Reading a minibinder interface, one candidate at a time

Our starting design is a helical minibinder of 87 residues, with no well-defined position on its target, a cyclic diguanosine monophosphate-binding protein from Neptunomonas. Every structure and every effect on binding here is computed, and none is measured.

Target sequence: MDNPTLAQQNRRRFTRINFDAQCTLSSAENEWKVTLIDICLKGALIESHHDIVLSVSDQVALKIMLEGSDIVITMPARINHQLKHRFGFQAMSMELDDISHLRRLVELNLGDSVLLERELVQLYNT

Starting design: QNENRSKIKVEVVVFSKIEELIRGAKKGDYEAMEKIVKRMEARFKKYDPKYIKFFIEIFERIIKKFPPNSPVVKYLKRLIEELEKLQ

Co-folded model of the target and the binder:
Amino acid sequence: MDNPTLAQQNRRRFTRINFDAQCTLSSAENEWKVTLIDICLKGALIESHHDIVLSVSDQVALKIMLEGSDIVITMPARINHQLKHRFGFQAMSMELDDISHLRRLVELNLGDSVLLERELVQLYNT
Amino acid sequence: QNENRSKIKVEVVVFSKIEELIRGAKKGDYEAMEKIVKRMEARFKKYDPKYIKFFIEIFERIIKKFPPNSPVVKYLKRLIEELEKLQ
């Protein structure tokens, strides 16, 4: 069952990866192109020189475009902190497809394609 | 490095498309499966040729885990044949 160890599983949930992808931040009324600094399953850090005005608890969506495809990862999020031009976000409930894409990104960055292959078989058998 | 990150972006897309293929098979939506496979075949021509062997190995590992007569295996074998033409 725990193949990898619990510590490895927790590292994957909190592992932040640098990723050069187009990213947009949207709120109820606004949308900005922003730079993704890092991302993990629990949140993201972005940088923007736009005059973004958000309260600490405001809810937004981060949309991440994967290069060479129509895949868009949407992370509903709440701003956690801001320092100058950097904005930290905590992920809220994500749709299952978005979680799957983000988890694939993290797992492949860690070199663990075997886990992803096993999950494909599980999908077929359910 | 940039090469590793480029490979990972392609891997994410490939695994995502295989998932879509499996979902199509489960629904019996073979028209959708055909469209997915044709898009993958077209994109292989644009990828760095050094990744071709790597993708063949992934598809071969996945094929071994499915019933040999399944539509998933049929289409993955077709994708391998197209990749082999690019070598």

Each candidate is compared with the parent, the best design so far, which stays in place until something beats it. Changed positions always belong to the binder.

We begin with F to H at positions 15 and 58 is not quite the description, since the two old residues differ: the changes are F to H at position 15, in helix 1, and I to H at position 58, in helix 3. Neither has assignable contacts. Gain, loss or neutral for binding?

Prediction: a loss. The binder still has no settled position. Both changes make a hydrophobic side chain more polar, but their effects cannot be separated.

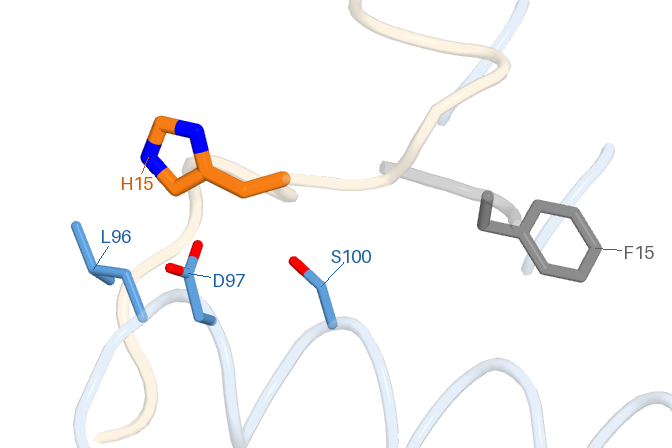
F to H at position 15 and I to H at position 58, near target L96, D97 and S100, with old side chains gray, new ones orange and target residues blue. In every panel, a dashed line is a polar contact in that particular model; a bond that most other predictions lack is treated as absent in the text.

What is your verdict on V to L at position 12, in helix 1, where the partners are also unknown: help, hindrance or neither?

Prediction: a hindrance. Leucine adds bulk, but without a reliable pose no contact explains the result.

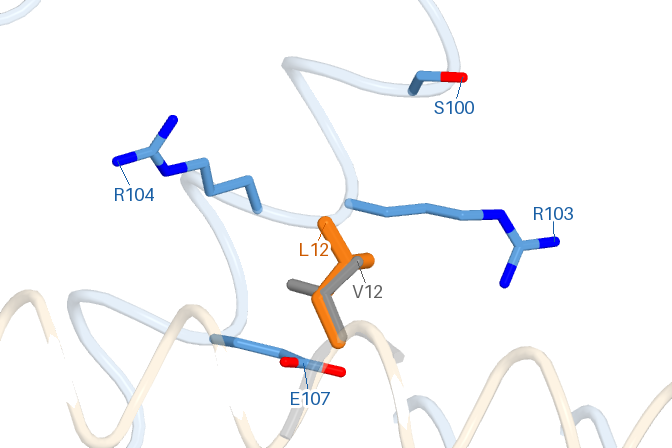
V to L at position 12, with target S100, R103, R104 and E107.

Does E to I at position 19, another helix 1 site without known partners, compromise recognition?

Prediction: yes, recognition is compromised. A negative charge is gone, and the binder remains unplaced, leaving the cause open.

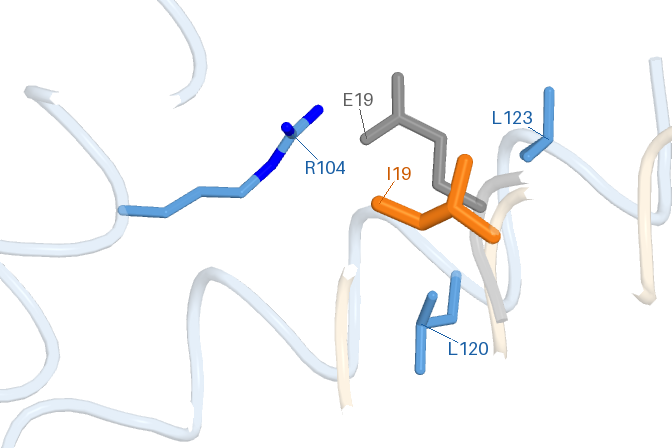
E to I at position 19, with target R104, L120 and L123.

Is the binder improved by S to K at position 16, on the same unplaced helix?

Prediction: it appears not; binding worsens. The long, positive side chain brings no dependable pose to interpret.

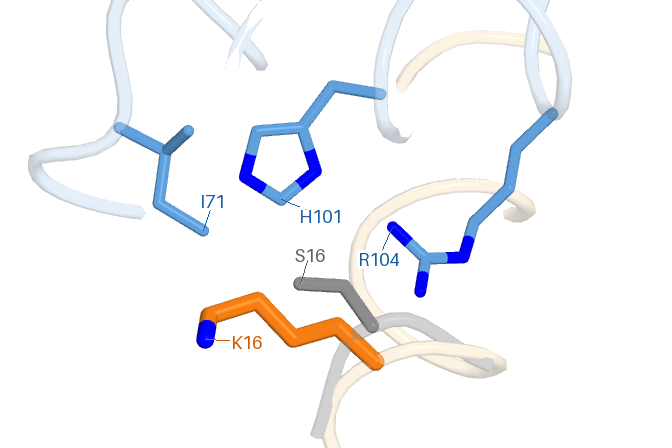
S to K at position 16, with target I71, H101 and R104.

Now take N to R at position 4, in helix 1, with K to L at position 65, in helix 3, both without defined contacts. Is binding diminished?

Prediction: no, it is greatly enhanced, and this becomes the parent. The binder now has a definite pose. Its R4 hydrogen bonds to the backbone of target N109, and its L65 lies against target E117 and V121. A long hydrogen bond donor and a hydrophobic side chain may anchor separate parts of the site, though neither can claim the credit alone.

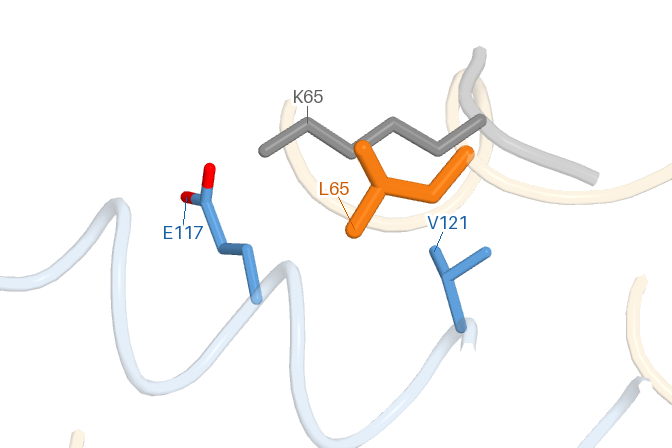
K to L at position 65, with target E117 and V121.

Binder S16 grazes target I71, H101 and R104, while binder E19 forms a salt bridge with target R104 and rests on L123. So, S to Q at position 16 with E to G at position 19: good idea or bad?

Prediction: bad idea; binding drops sharply. The pose becomes uncertain. Glycine cannot make the salt bridge and tends to loosen helices, and glutamine may crowd its neighbors.

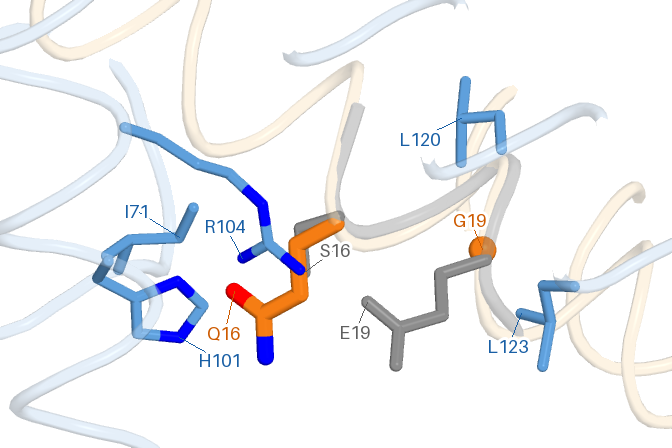
S to Q at position 16 and E to G at position 19, with target I71, H101, R104, L120 and L123.

In helix 1, I8 contacts target L108 and N109, and E11 also meets target L108. How would you label I to Y at position 8 with E to V at position 11: gain, loss or neutral?

Prediction: a large loss. No reliable pose survives. The aromatic ring may be too big, or valine too short to reach the target.

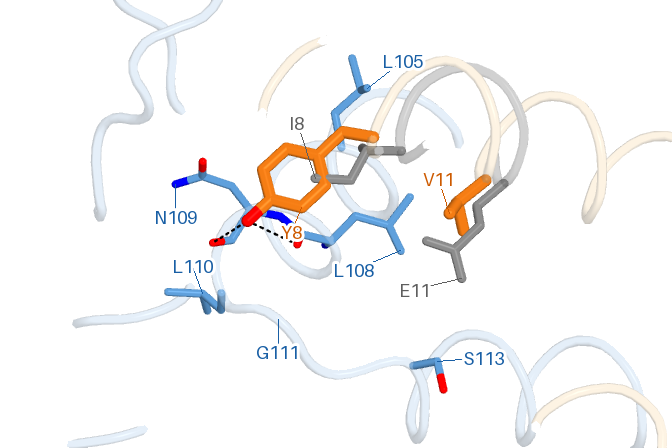
I to Y at position 8 and E to V at position 11, with target L105, L108 and N109.

Binder V12 nestles among target L66, R104 and L105. Is V to K at position 12 a help, a hindrance or neither?

Prediction: a major hindrance. The binder loses its placement, plausibly because lysine puts a positive charge among leucines and beside an arginine. Leucine also fared worse here, so size may matter too.

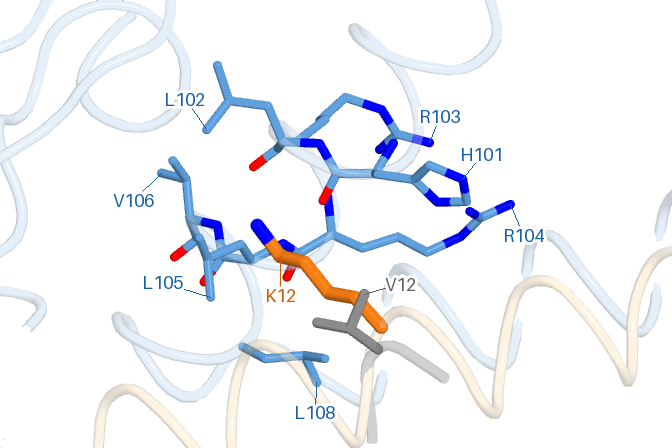
V to K at position 12, with target H101, R104, L105 and L108.

F66, in a binder loop, lies against target L120 and Y124. Does F to M at position 66 compromise recognition?

Prediction: yes, it does. Methionine keeps target Y124 but loses L120, although binder S70 gains a hydrogen bond to target Y124. A broad ring probably covers this patch better than a flexible chain.

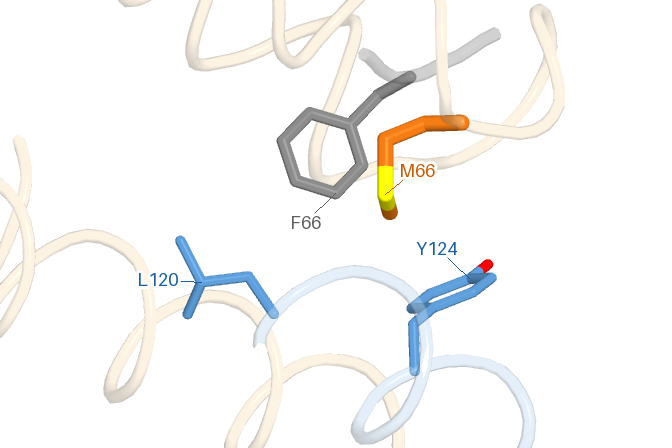
F to M at position 66, with target L120 and Y124.

Binder I8 sits on target L108 and N109, and I62, in helix 3, just brushes target L120. Is the binder improved by I to Y at position 8 with I to P at position 62?

Prediction: it appears not; binding worsens greatly. The pose is no longer dependable. Proline probably disrupts helix 3, and tyrosine at 8 is again suspect, though untested alone.

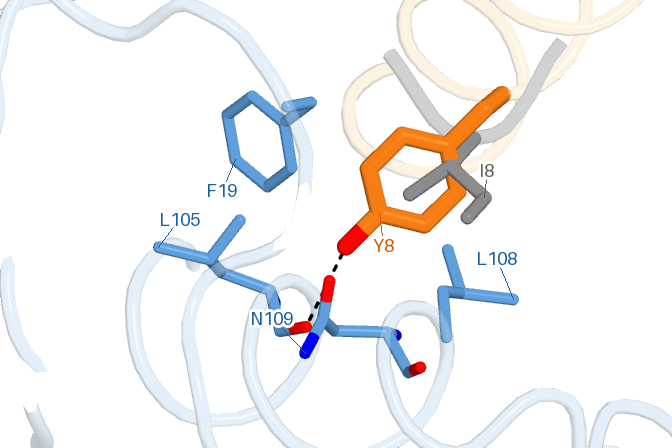
I to Y at position 8, with target F19, L105, L108 and N109.

R5, in helix 1, forms a salt bridge with target D20, while A42, in helix 2, has no lasting target contact. Is binding diminished by R to N at position 5 with A to R at position 42?

Prediction: no, it is enhanced, and both changes carry forward. Binder N5 and I8 now meet target F19, and binder R39 pairs with target D70. R42 makes no consistent contact. The shorter residue at 5 may let helix 1 settle closer, but an indirect effect of R42 remains possible.

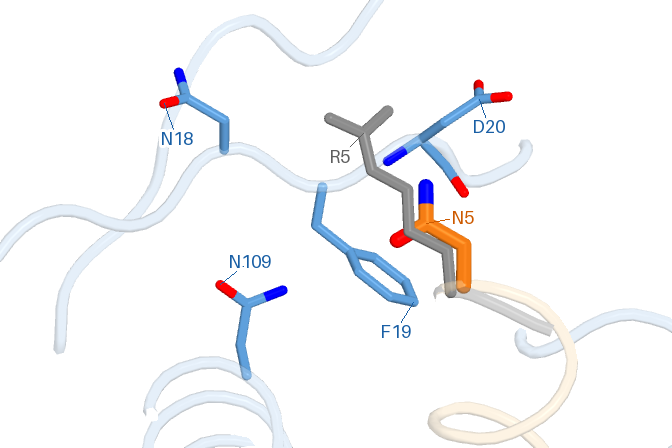
R to N at position 5, with target N18, F19, D20 and N109.

V13, in helix 1, touches target I71. How about V to E at position 13: good idea or bad?

Prediction: good idea; affinity rises, and we have a new parent. Glutamate keeps target I71, adds S69 and hydrogen bonds to the backbone of D70. Binder N5 gains a hydrogen bond to target D20, and binder K26 reaches target L123 and Y124. These additions seem to outweigh the like charge of target D70 and the loss of its salt bridge with binder K17.

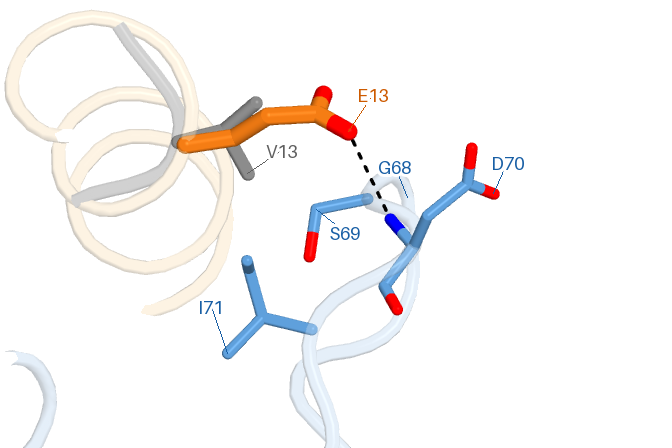
V to E at position 13, with target G68, S69, D70 and I71.

Binder I62 now rests against target E117. Is I to M at position 62 a gain, a loss or neutral?

Prediction: a gain, which we keep. Methionine touches both target E117 and L120, probably because its longer, unbranched chain spans the gap.

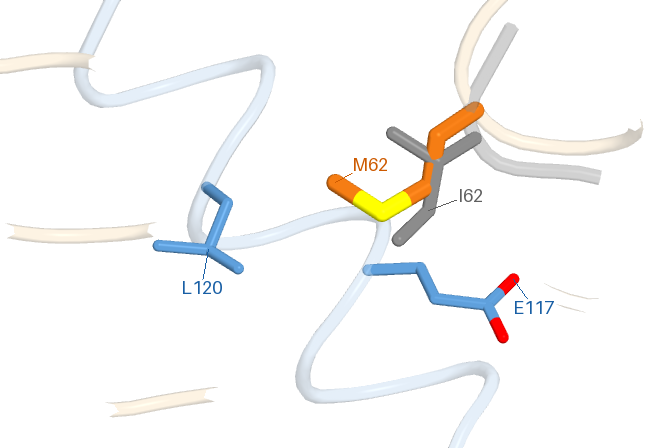
I to M at position 62, with target E117 and L120.

Binder E13 holds the target loop through S69, I71 and the backbone of D70. Your verdict on E to P at position 13?

Prediction: a severe hindrance. The pose becomes unreliable. Proline gives up glutamate's hydrogen bond and likely kinks helix 1.

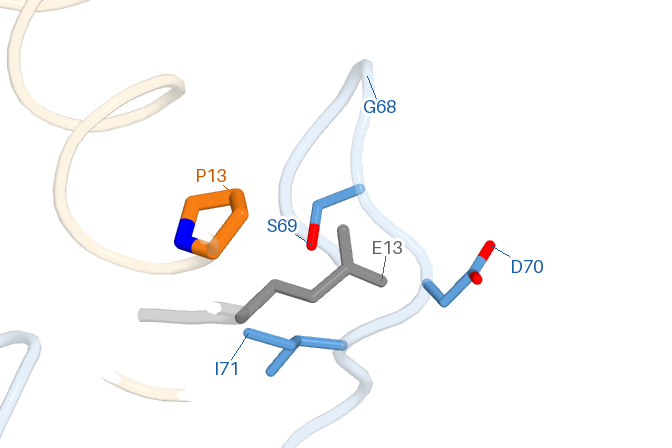
E to P at position 13, with target G68, S69, D70 and I71.

Binder E19 pairs with target R104 and touches L120 and L123. Further along helix 1, K26 lies on target L123 and Y124, hydrogen bonding to T126 and the backbones of L123 and T126. Does E to Q at position 19 with K to R at position 26 compromise recognition?

Prediction: yes, recognition suffers. Glutamine keeps the packing but reduces the salt bridge to a hydrogen bond. Arginine keeps target Y124 and the T126 backbone, but both it and binder R23 lose target L123. Either conservative swap could be responsible.

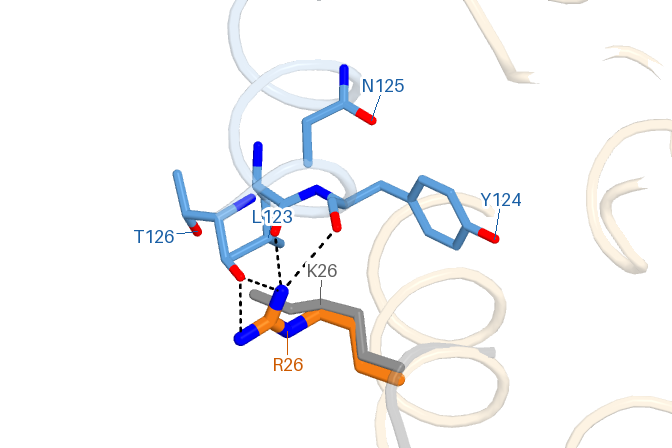
K to R at position 26, with target L123, Y124 and T126.

Binder R4 touches target N109 and hydrogen bonds to the backbones of L108, N109 and G111. Binder N5 lies on target F19 and hydrogen bonds to D20. Is the binder improved by R to T at position 4 with N to D at position 5?

Prediction: it appears not; binding is much worse. Neither new residue holds the target, and binder K9 trades target F19, D20 and L66 for S69. Threonine is probably too short, and aspartate may repel target D20.

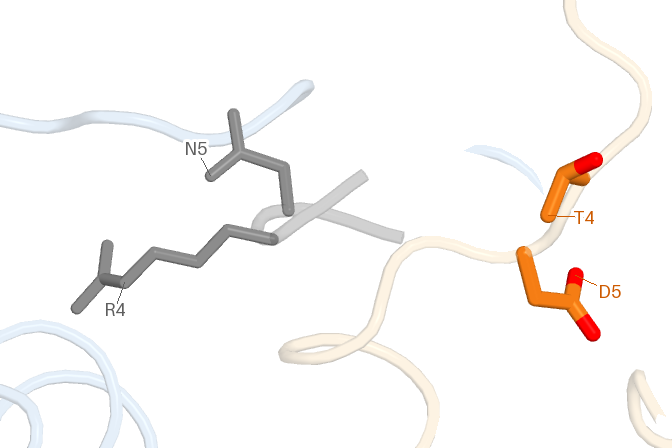
R to T at position 4 and N to D at position 5, with no target residue close enough to draw.

Binder N5 engages target F19 and D20, and V10, in the same helix, touches target G68. Is binding diminished by N to V at position 5 with V to S at position 10?

Prediction: yes, greatly. Valine keeps target F19 but cannot hydrogen bond to D20, and serine loses G68. Binder K17 regains its salt bridge with target D70, but this and other shifts apparently fail to compensate.

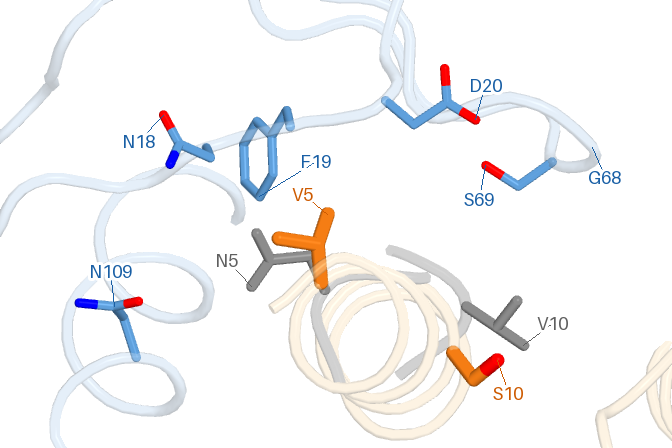
N to V at position 5 and V to S at position 10, with target F19, D20 and G68.

Binder N5 bonds to target D20, and binder K26 to target L123 and T126. N to S at position 5 with K to L at position 26: good idea or bad?

Prediction: bad idea; binding falls steeply. The binder has no trustworthy pose. Serine may fall short and leucine's side chain cannot hydrogen bond, so both ends of helix 1 may loosen.

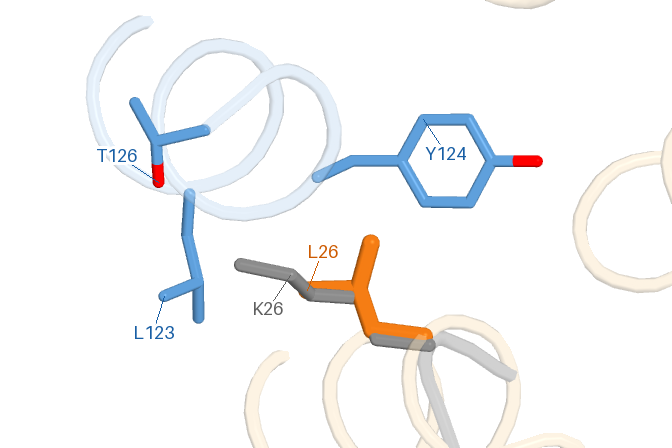
K to L at position 26, with target L123, Y124 and T126.

Binder F15 spreads across target S113, L116, E117 and L120, and V72, in helix 4, touches target Y124. Gain, loss or neutral for F to L at position 15 with V to F at position 72?

Prediction: a large loss. Leucine meets only target L108, and the new phenylalanine hardly reaches Y124. Binder I18 and M62 both lose target L120, and M62 also loses E117. Removing a central ring or adding peripheral bulk may unseat the interface.

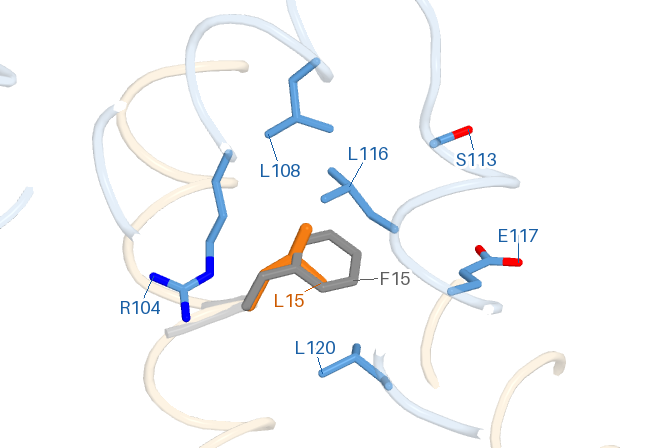
F to L at position 15, with target L108, S113, L116, E117 and L120.

The best design is therefore the parent that gained M62, also carrying R4, N5, E13, R42 and L65. It has a confidently modelled interface and is predicted to bind far better than the start.

Final design: QNERNSKIKVEVEVFSKIEELIRGAKKGDYEAMEKIVKRMERRFKKYDPKYIKFFIEIFERMIKLFPPNSPVVKYLKRLIEELEKLQ

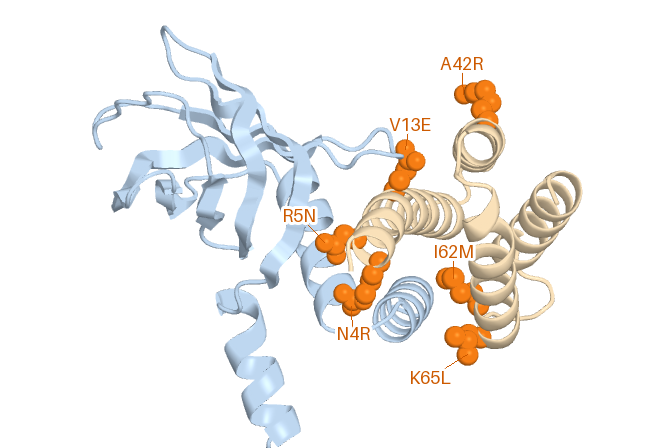
The final complex, with the target pale blue, the binder pale orange and side chains that differ from the start as orange spheres.

What does this target want? The predictions favor a hydrophobic center: binder I8 and a compact V12 against the target surface around L105 and L108, with F15, M62, L65 and an aromatic F66 along the stretch from target L116 to Y124. Around it they favor well-placed polar groups: binder R4 for the backbone near target N109, N5 for target F19 and D20, E13 for the backbone of target D70, an acidic E19 for target R104, and K26 for the target's C-terminal end. The evidence is firmest at positions 12, 13, 62 and 66, where single changes are tested in a defined pose. The predictions disfavor proline or glycine in the contacting helices, charge at 12, extra bulk at 8 or 12, and giving up the rings at 15 and 66.